User: A glutamate on one helix of my target, an acyl carrier protein from Micromonospora, lies among the loops of a designed nanobody. What makes a better binder at this site?

Target: MPEHPTHPLLTVANFVEVFETCYRSVTRIDRSVAPTDRLQDLRIDSLHLMEILVALEEHYRIRLVDNEEVARVESVSELHHLVAQQLDERAEAA

Starting nanobody: QVQLQESGGGLVQAGGSLRLSCAASGNTSSIFVIGWYRQAPGKEREFVAAISRKDNTNYADSVKGRFTISRDNAKNTVYLQMNSLKPEDTAVYYCASDTLGYWGQGTQVTVSS

Co-folded model of the target and the binder:
Amino acid sequence: MPEHPTHPLLTVANFVEVFETCYRSVTRIDRSVAPTDRLQDLRIDSLHLMEILVALEEHYRIRLVDNEEVARVESVSELHHLVAQQLDERAEAA
Amino acid sequence: QVQLQESGGGLVQAGGSLRLSCAASGNTSSIFVIGWYRQAPGKEREFVAAISRKDNTNYADSVKGRFTISRDNAKNTVYLQMNSLKPEDTAVYYCASDTLGYWGQGTQVTVSS
Repeated sequence: MPEHPTHPLLTVANFVEVFETCYRSVTRIDRSVAPTDRLQDLRIDSLHLMEILVALEEHYRIRLVDNEEVARVESVSELHHLVAQQLDERAEAA
Repeated sequence: QVQLQESGGGLVQAGGSLRLSCAASGNTSSIFVIGWYRQAPGKEREFVAAISRKDNTNYADSVKGRFTISRDNAKNTVYLQMNSLKPEDTAVYYCASDTLGYWGQGTQVTVSS
């Protein structure tokens, strides 16, 4: 049987909408973000990245900042994947 | 905080149509995606359709071509237009936001043969 998406409300396109909002709020830079964009190429320092992660934690009610897997995330799409995993874990714990 | 309220369910004959509404209130600026799930007796809850703030839509394969999701930003309301209804569409329909912490009470849809 084909595997169903874990969070059909959280497509990569929908995640990018949230990420852009957080990015704009933190950096005040108004730019489009693509899923393939590397985090290092978004003109952010480590403080900006931390603030974006906190904003994402608040939106999705998940843990990201203390997650060891965050260090392996290089792109926006990889961050989407980690967020989806955390939402799965949150839903199972509920 | 966000509140979602479903309405529009009811009894309809096979082949008929219904339109469900999901009205959002509270801190609606924090909502990027609203979607519908359904649960029939004895079955697991399944995804039906979703729509984003930028009108990106996605549908479960079982409803493609029959159901249409849309939204009215002025009313903070998402609609699910259900056409060509079949008895297997009978379920309680729930709306949910992308924060996924909330499932409303649901609205019953019953499709008679």

Advisor: That glutamate is the target's Glu17, numbering each chain sequentially rather than by an antibody scheme. It accepts hydrogen bonds from the binder's CDR2 loop, while CDR1 rests against its helix. CDR3 reaches the target's His59 and Arg90, and the framework covers the target's loop residues Pro8 and Leu9. All structures and binding effects here come from computation, not experiment. Each round is compared with the template, the best design so far.

User: How does a round with p.Thr99Asn and p.Tyr102Glu, both in the binder's CDR3, fare?

Advisor: It comes out ahead in the prediction and becomes the template. Asn99 keeps threonine's backbone hydrogen bond to the target's Arg90, bonds to the His59 backbone and touches Tyr60. Tyr102 has no steady contact, whereas Glu102 forms a salt bridge with the target's Arg61. Either mutation could be responsible.

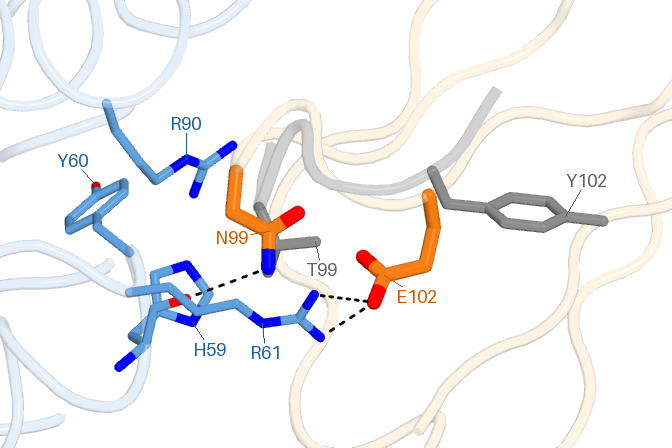
Mutations p.Thr99Asn and p.Tyr102Glu near His59, Tyr60, Arg61 and Arg90, with old side chains gray, new ones orange and target residues blue. Throughout, dashed lines are the polar contacts of just the one model drawn; some don't hold up in repeat predictions, and the text doesn't count them.

User: What about p.Phe32Met in CDR1 with p.Asn58Tyr in CDR2?

Advisor: Computed binding goes down. Met32 meets the target's Val18, Thr21 and His59 as phenylalanine does. Tyr58 gives up asparagine's hydrogen bond to the target's Pro8 backbone, reaching Ala13 and Glu17 instead. The nanobody shifts, and its Val33 and Tyr37 leave Leu9, perhaps to accommodate the larger residue.

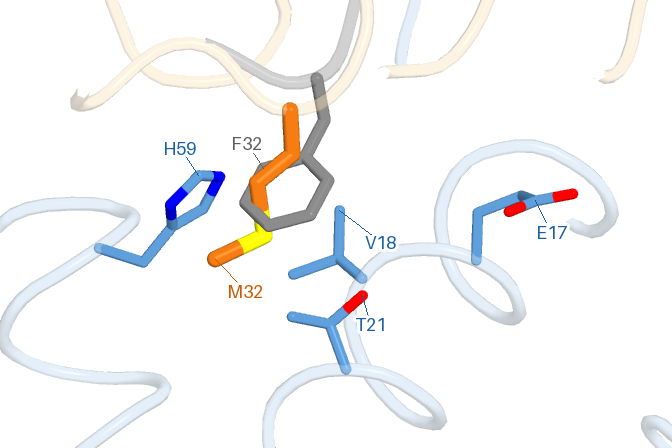
Mutation p.Phe32Met beside the target's Glu17, Val18, Thr21 and His59.

User: And p.Gly35Tyr in CDR1?

Advisor: This is inferior by the score. Gly35 only grazes the target's Leu9. Tyrosine reaches Leu10 and Asn14, but the binder moves and its Phe32 loses the target's Val18 and Thr21. There is probably too little room for a ring.

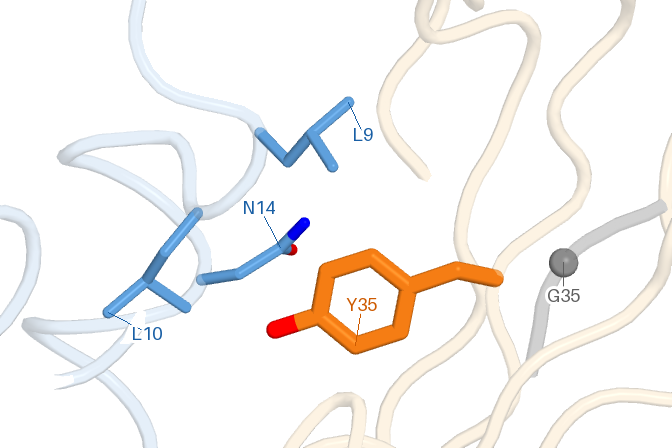
Mutation p.Gly35Tyr with the target's Leu9, Leu10 and Asn14.

User: What happens with p.Asn58Asp plus p.Gly101Val in CDR3?

Advisor: Predicted affinity falls. Val101 rests against the target's Arg61, which glycine hardly reaches, but Asp58 loses the bond to the Pro8 backbone. Aspartate lacks asparagine's amide hydrogens and cannot donate to a carbonyl, a plausible cost, though the pairing prevents firm blame.

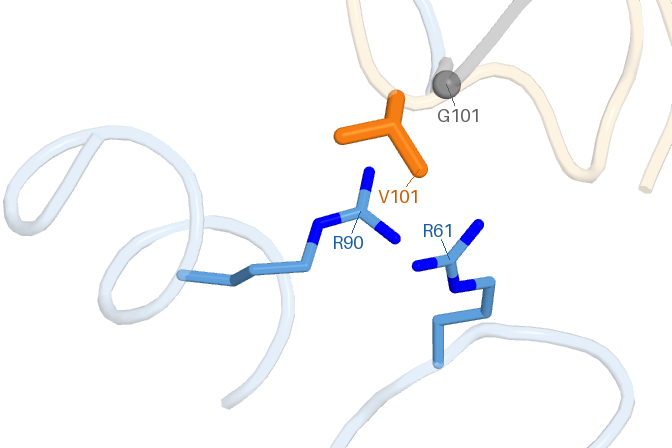
Mutation p.Gly101Val near the target's Arg61 and Arg90.

User: How about p.Gly35Asp with p.Arg53Tyr in CDR2?

Advisor: The pair comes out far behind in the prediction, with no reliable binding arrangement. In the template, Gly35 skims the target's Leu9 and Arg53 skims Glu17. Burying a charge beside leucine or removing a positive one near glutamate could each hurt, but there are no new contacts to judge by.

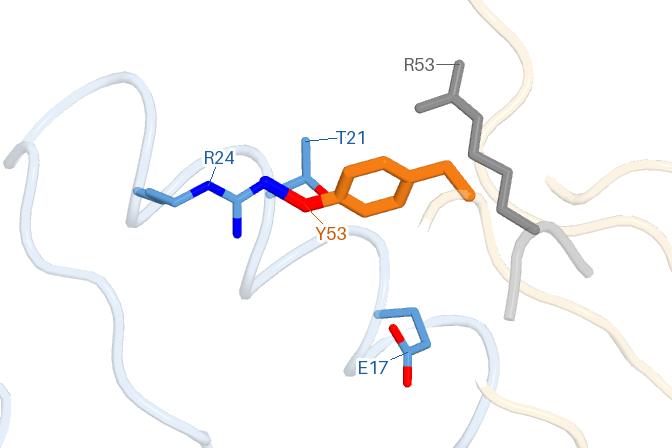
Mutation p.Arg53Tyr near the target's Glu17, Thr21 and Arg24.

User: What does p.Val33Trp do in CDR1?

Advisor: It is predicted to destabilize the complex. Valine sits against the target's Leu9 and Asn14. Tryptophan bonds to the Asn14 backbone and touches Glu17, but abandons Leu9. The binder's Tyr37 also loses Leu9, and its Asn58 loses Pro8, suggesting that the bulk disturbs neighboring contacts.

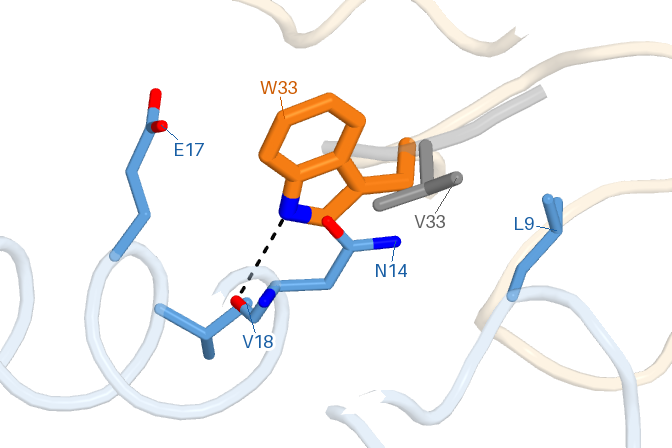
Mutation p.Val33Trp among the target's Leu9, Asn14, Glu17 and Val18.

User: And p.Leu100Tyr in CDR3?

Advisor: Computed binding goes up, making this the template. Tyrosine keeps leucine's contacts with the target's His7 and Leu9 and adds a hydrogen bond to the Leu9 backbone. A ring with a polar tip seems to suit a loop offering both nonpolar surface and exposed backbone.

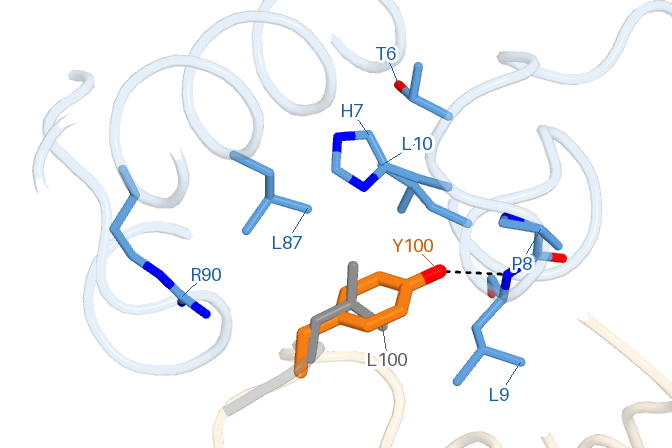
Mutation p.Leu100Tyr beside the target's His7, Pro8, Leu9 and Leu87.

User: What about p.Phe32Ile?

Advisor: Predicted affinity is about level, so the template stays. Isoleucine covers the target's Val18, Thr21 and His59 like phenylalanine and also touches Glu17. Elsewhere, the binder's Asp98 gains contacts while its Glu102 loses the salt bridge. An aromatic ring appears unnecessary at position 32.

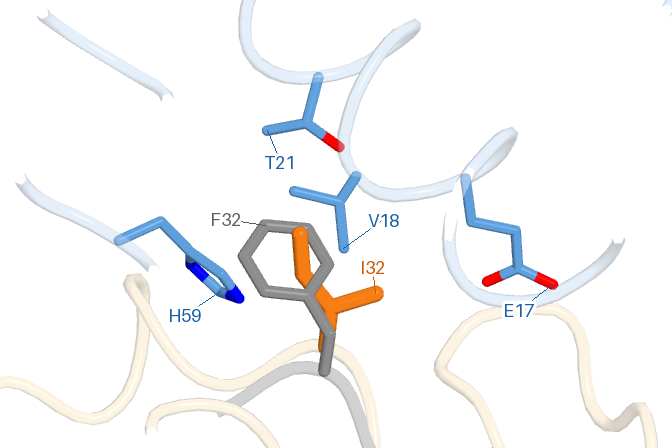
Mutation p.Phe32Ile against the target's Glu17, Val18, Thr21 and His59.

User: How does p.Asn58Tyr fare with p.Glu102Tyr?

Advisor: The design is inferior by the score. Tyr58 bonds to the target's Asn14 and Pro8 backbone and touches Thr11, while Asn58 makes only glancing contact in this template. Tyr102 hydrogen-bonds to the target's Arg61 in place of the salt bridge, and the binder's Asn56 releases Glu17. Those losses may outweigh the gains.

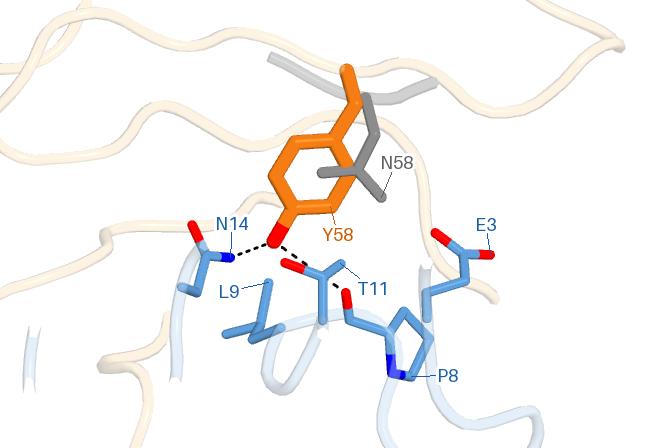
Mutation p.Asn58Tyr near the target's Pro8, Thr11 and Asn14.

User: And p.Gly101Val alone?

Advisor: Predicted affinity rises, and the mutation joins the template. Valine again lies against the target's Arg61, where glycine has no side chain to offer, and the binder's Asp98 fits more closely against His59. This points to Asp58 as the earlier liability, although the template has since changed.

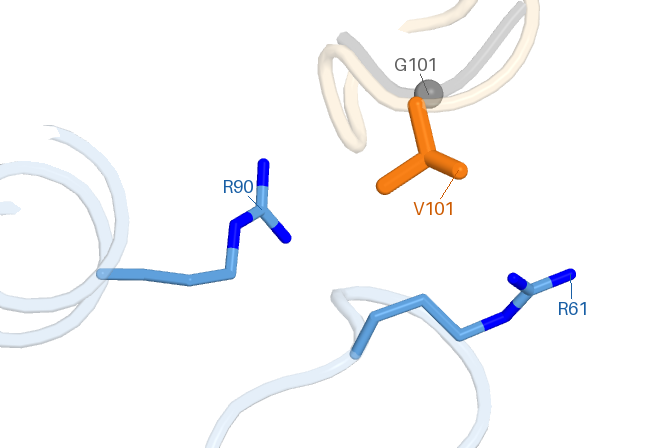
Mutation p.Gly101Val beside the target's Arg61 and Arg90.

User: What about p.Asp98Met with p.Val101Tyr, both in CDR3?

Advisor: Computed binding drops sharply, and the nanobody cannot be placed with confidence. Methionine cannot reproduce aspartate's hydrogen bond to the target's His59, and tyrosine is much larger than the valine against Arg61. Either could be at fault.

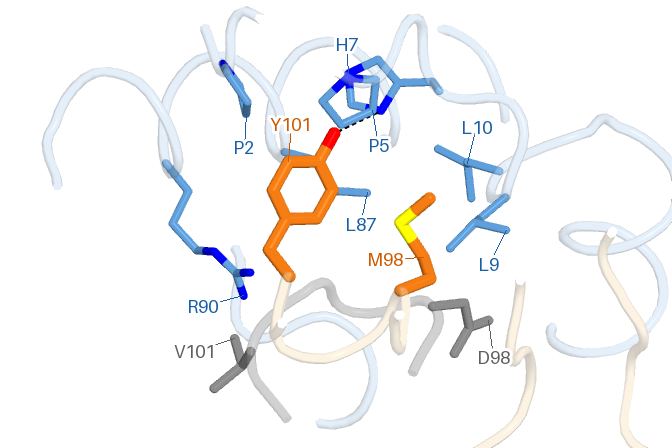
Mutations p.Asp98Met and p.Val101Tyr with the target's His7, Leu9, Leu87 and Arg90.

User: And p.Asn58Ser with p.Asp98Ala?

Advisor: These are predicted to destabilize the complex greatly, leaving its arrangement uncertain. Alanine removes the group that bonds to the target's His59, and serine may be too short to reach the Pro8 backbone as asparagine does. Asp98 is the shared suspect with the previous round.

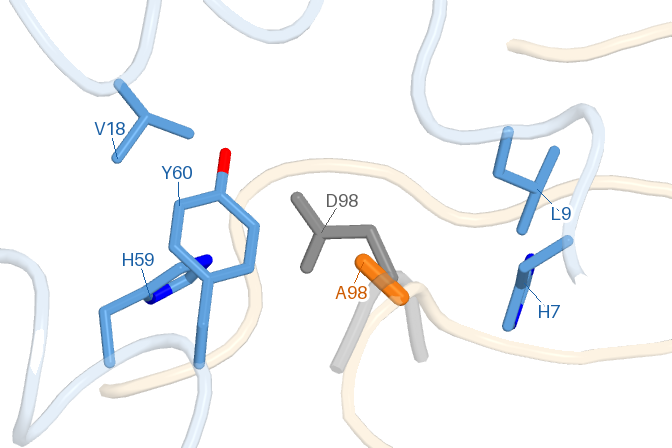
Mutation p.Asp98Ala near the target's Leu9, His59 and Tyr60.

User: What comes of p.Ser97Gln and p.Tyr100Thr in CDR3?

Advisor: They are far inferior by the score. Position 97 only brushes the target's Leu9 either way. Thr100 loses tyrosine's contacts with His7, Leu9 and Leu87, including the backbone bond, and the binder's Val101 and Glu102 both leave Arg61. Tyr100 may anchor this stretch, though Gln97 could contribute to the loss.

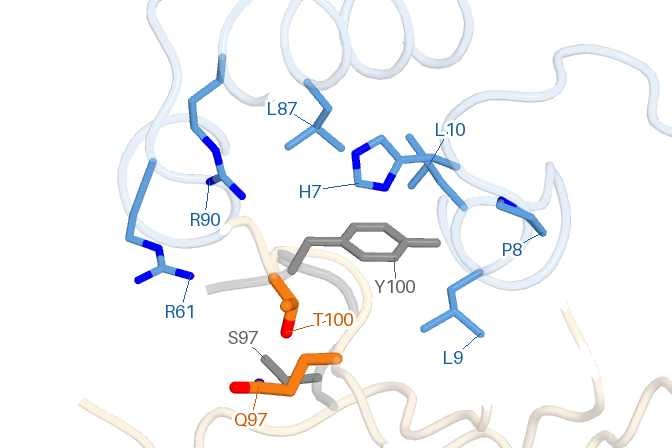
Mutations p.Tyr100Thr and p.Ser97Gln near the target's His7, Leu9, Arg61 and Leu87.

User: How about p.Phe32Ile with p.Lys54Arg in CDR2?

Advisor: The pair is predicted to stabilize the complex, and both enter the template. Ile32 meets the same target residues as phenylalanine. Arg54, like lysine, touches the target's Glu17, bonds to it through the backbone and forms a salt bridge with Glu20. The contacts don't explain the gain. Isoleucine's earlier neutral result hints at arginine, which is not tried alone.

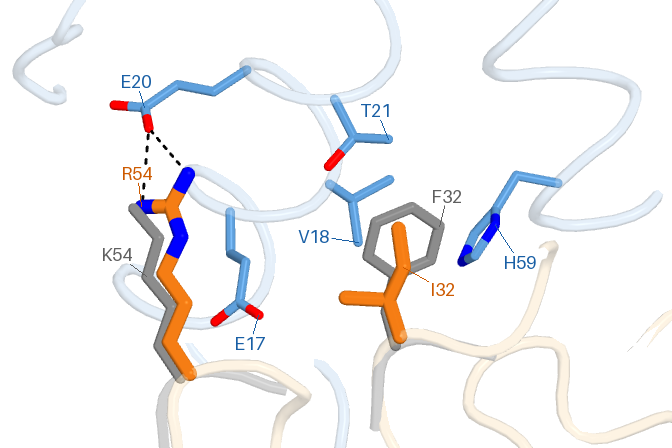
Mutations p.Phe32Ile and p.Lys54Arg along the target's Glu17, Val18, Glu20, Thr21 and His59.

User: And p.Ile32Leu with p.Ser52Thr in CDR2?

Advisor: Predicted affinity falls steeply. Leu32 keeps the target's Val18, Thr21 and His59 but loses Glu17. Thr52 touches Glu17 without serine's hydrogen bond, and the backbone bonds from the binder's Arg53 and Arg54 to Glu17 vanish too. Threonine's extra methyl may disrupt that network, though leucine's share is unknown.

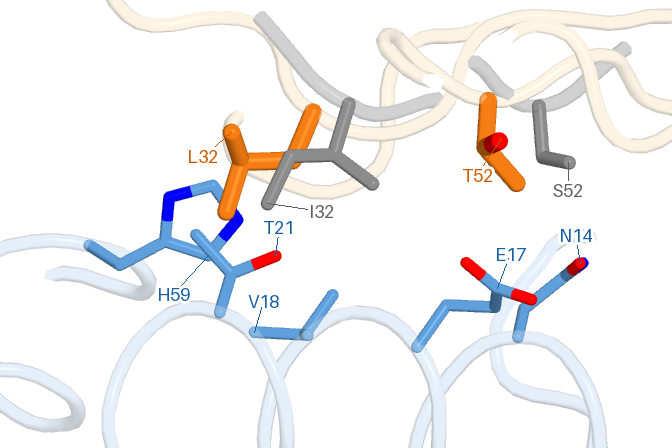
Mutations p.Ile32Leu and p.Ser52Thr around the target's Glu17, Val18, Thr21 and His59.

User: What does p.Asp98Phe do?

Advisor: It comes out far behind in the prediction, with no dependable placement. Aspartate nestles against the target's Leu9 and His59 and hydrogen-bonds to the histidine. This mutation isolates the position, and since the methionine and alanine designs also fare badly, the missing polar group is a likelier explanation than size alone.

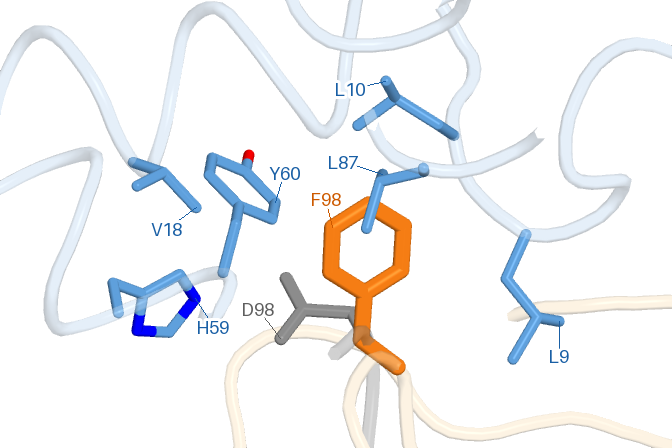
Mutation p.Asp98Phe among the target's Leu9, Val18, His59 and Tyr60.

User: And p.Ser52Gly?

Advisor: Computed binding goes down by a wide margin. Glycine has no hydroxyl to bond to the target's Glu17, the nanobody shifts, and its Arg53 and Arg54 again lose their backbone bonds to that glutamate. Together with the threonine design, this suggests that serine's small, well-placed hydroxyl organizes CDR2.

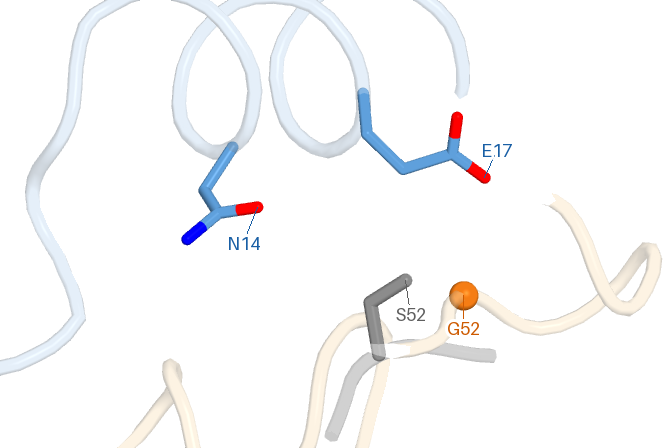
Mutation p.Ser52Gly near the target's Asn14 and Glu17.

User: Which design is best overall?

Advisor: The template carrying p.Phe32Ile, p.Lys54Arg, p.Thr99Asn, p.Leu100Tyr, p.Gly101Val and p.Tyr102Glu. It is far superior to the start by the score, and its interface is predicted with confidence.

Final nanobody: QVQLQESGGGLVQAGGSLRLSCAASGNTSSIIVIGWYRQAPGKEREFVAAISRRDNTNYADSVKGRFTISRDNAKNTVYLQMNSLKPEDTAVYYCASDNYVEWGQGTQVTVSS

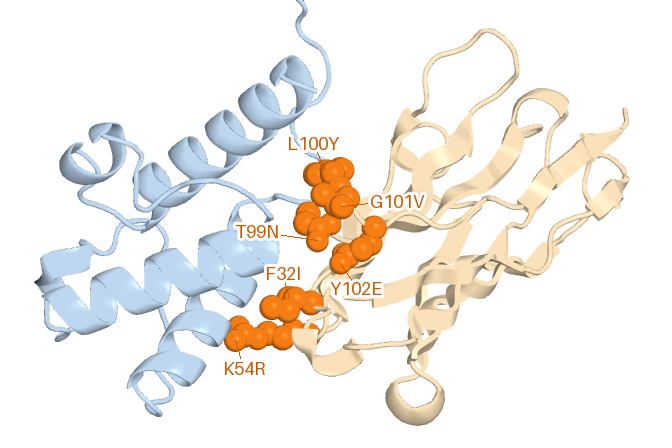
The whole final complex, with the target pale blue, the binder pale orange and side chains that differ from the start as orange spheres.

User: So what does this target want from a binder?

Advisor: The predictions favor hydrogen-bond donors around the target's Glu17, supplied by the binder's Ser52 and the backbone of Arg53 and Arg54, with Arg54 also pairing with Glu20. They favor Asp98 against the target's His59, and isoleucine or phenylalanine at binder position 32 over Val18 and Thr21.

The target's Pro8 and Leu9 suit nonpolar cover from the binder's Val33, Tyr37 and Phe47, with Asn58 and Tyr100 bonding to that loop's backbone. Around the target's Arg61, the favored binder residues are a compact Val101 and the jointly introduced Asn99 and Glu102.

The predictions argue against bulky residues at binder positions 33 and 35, replacing Ser52 or Asp98 and, less directly, changing Asn58 or shrinking Tyr100. New contacts tend not to help when they displace established ones.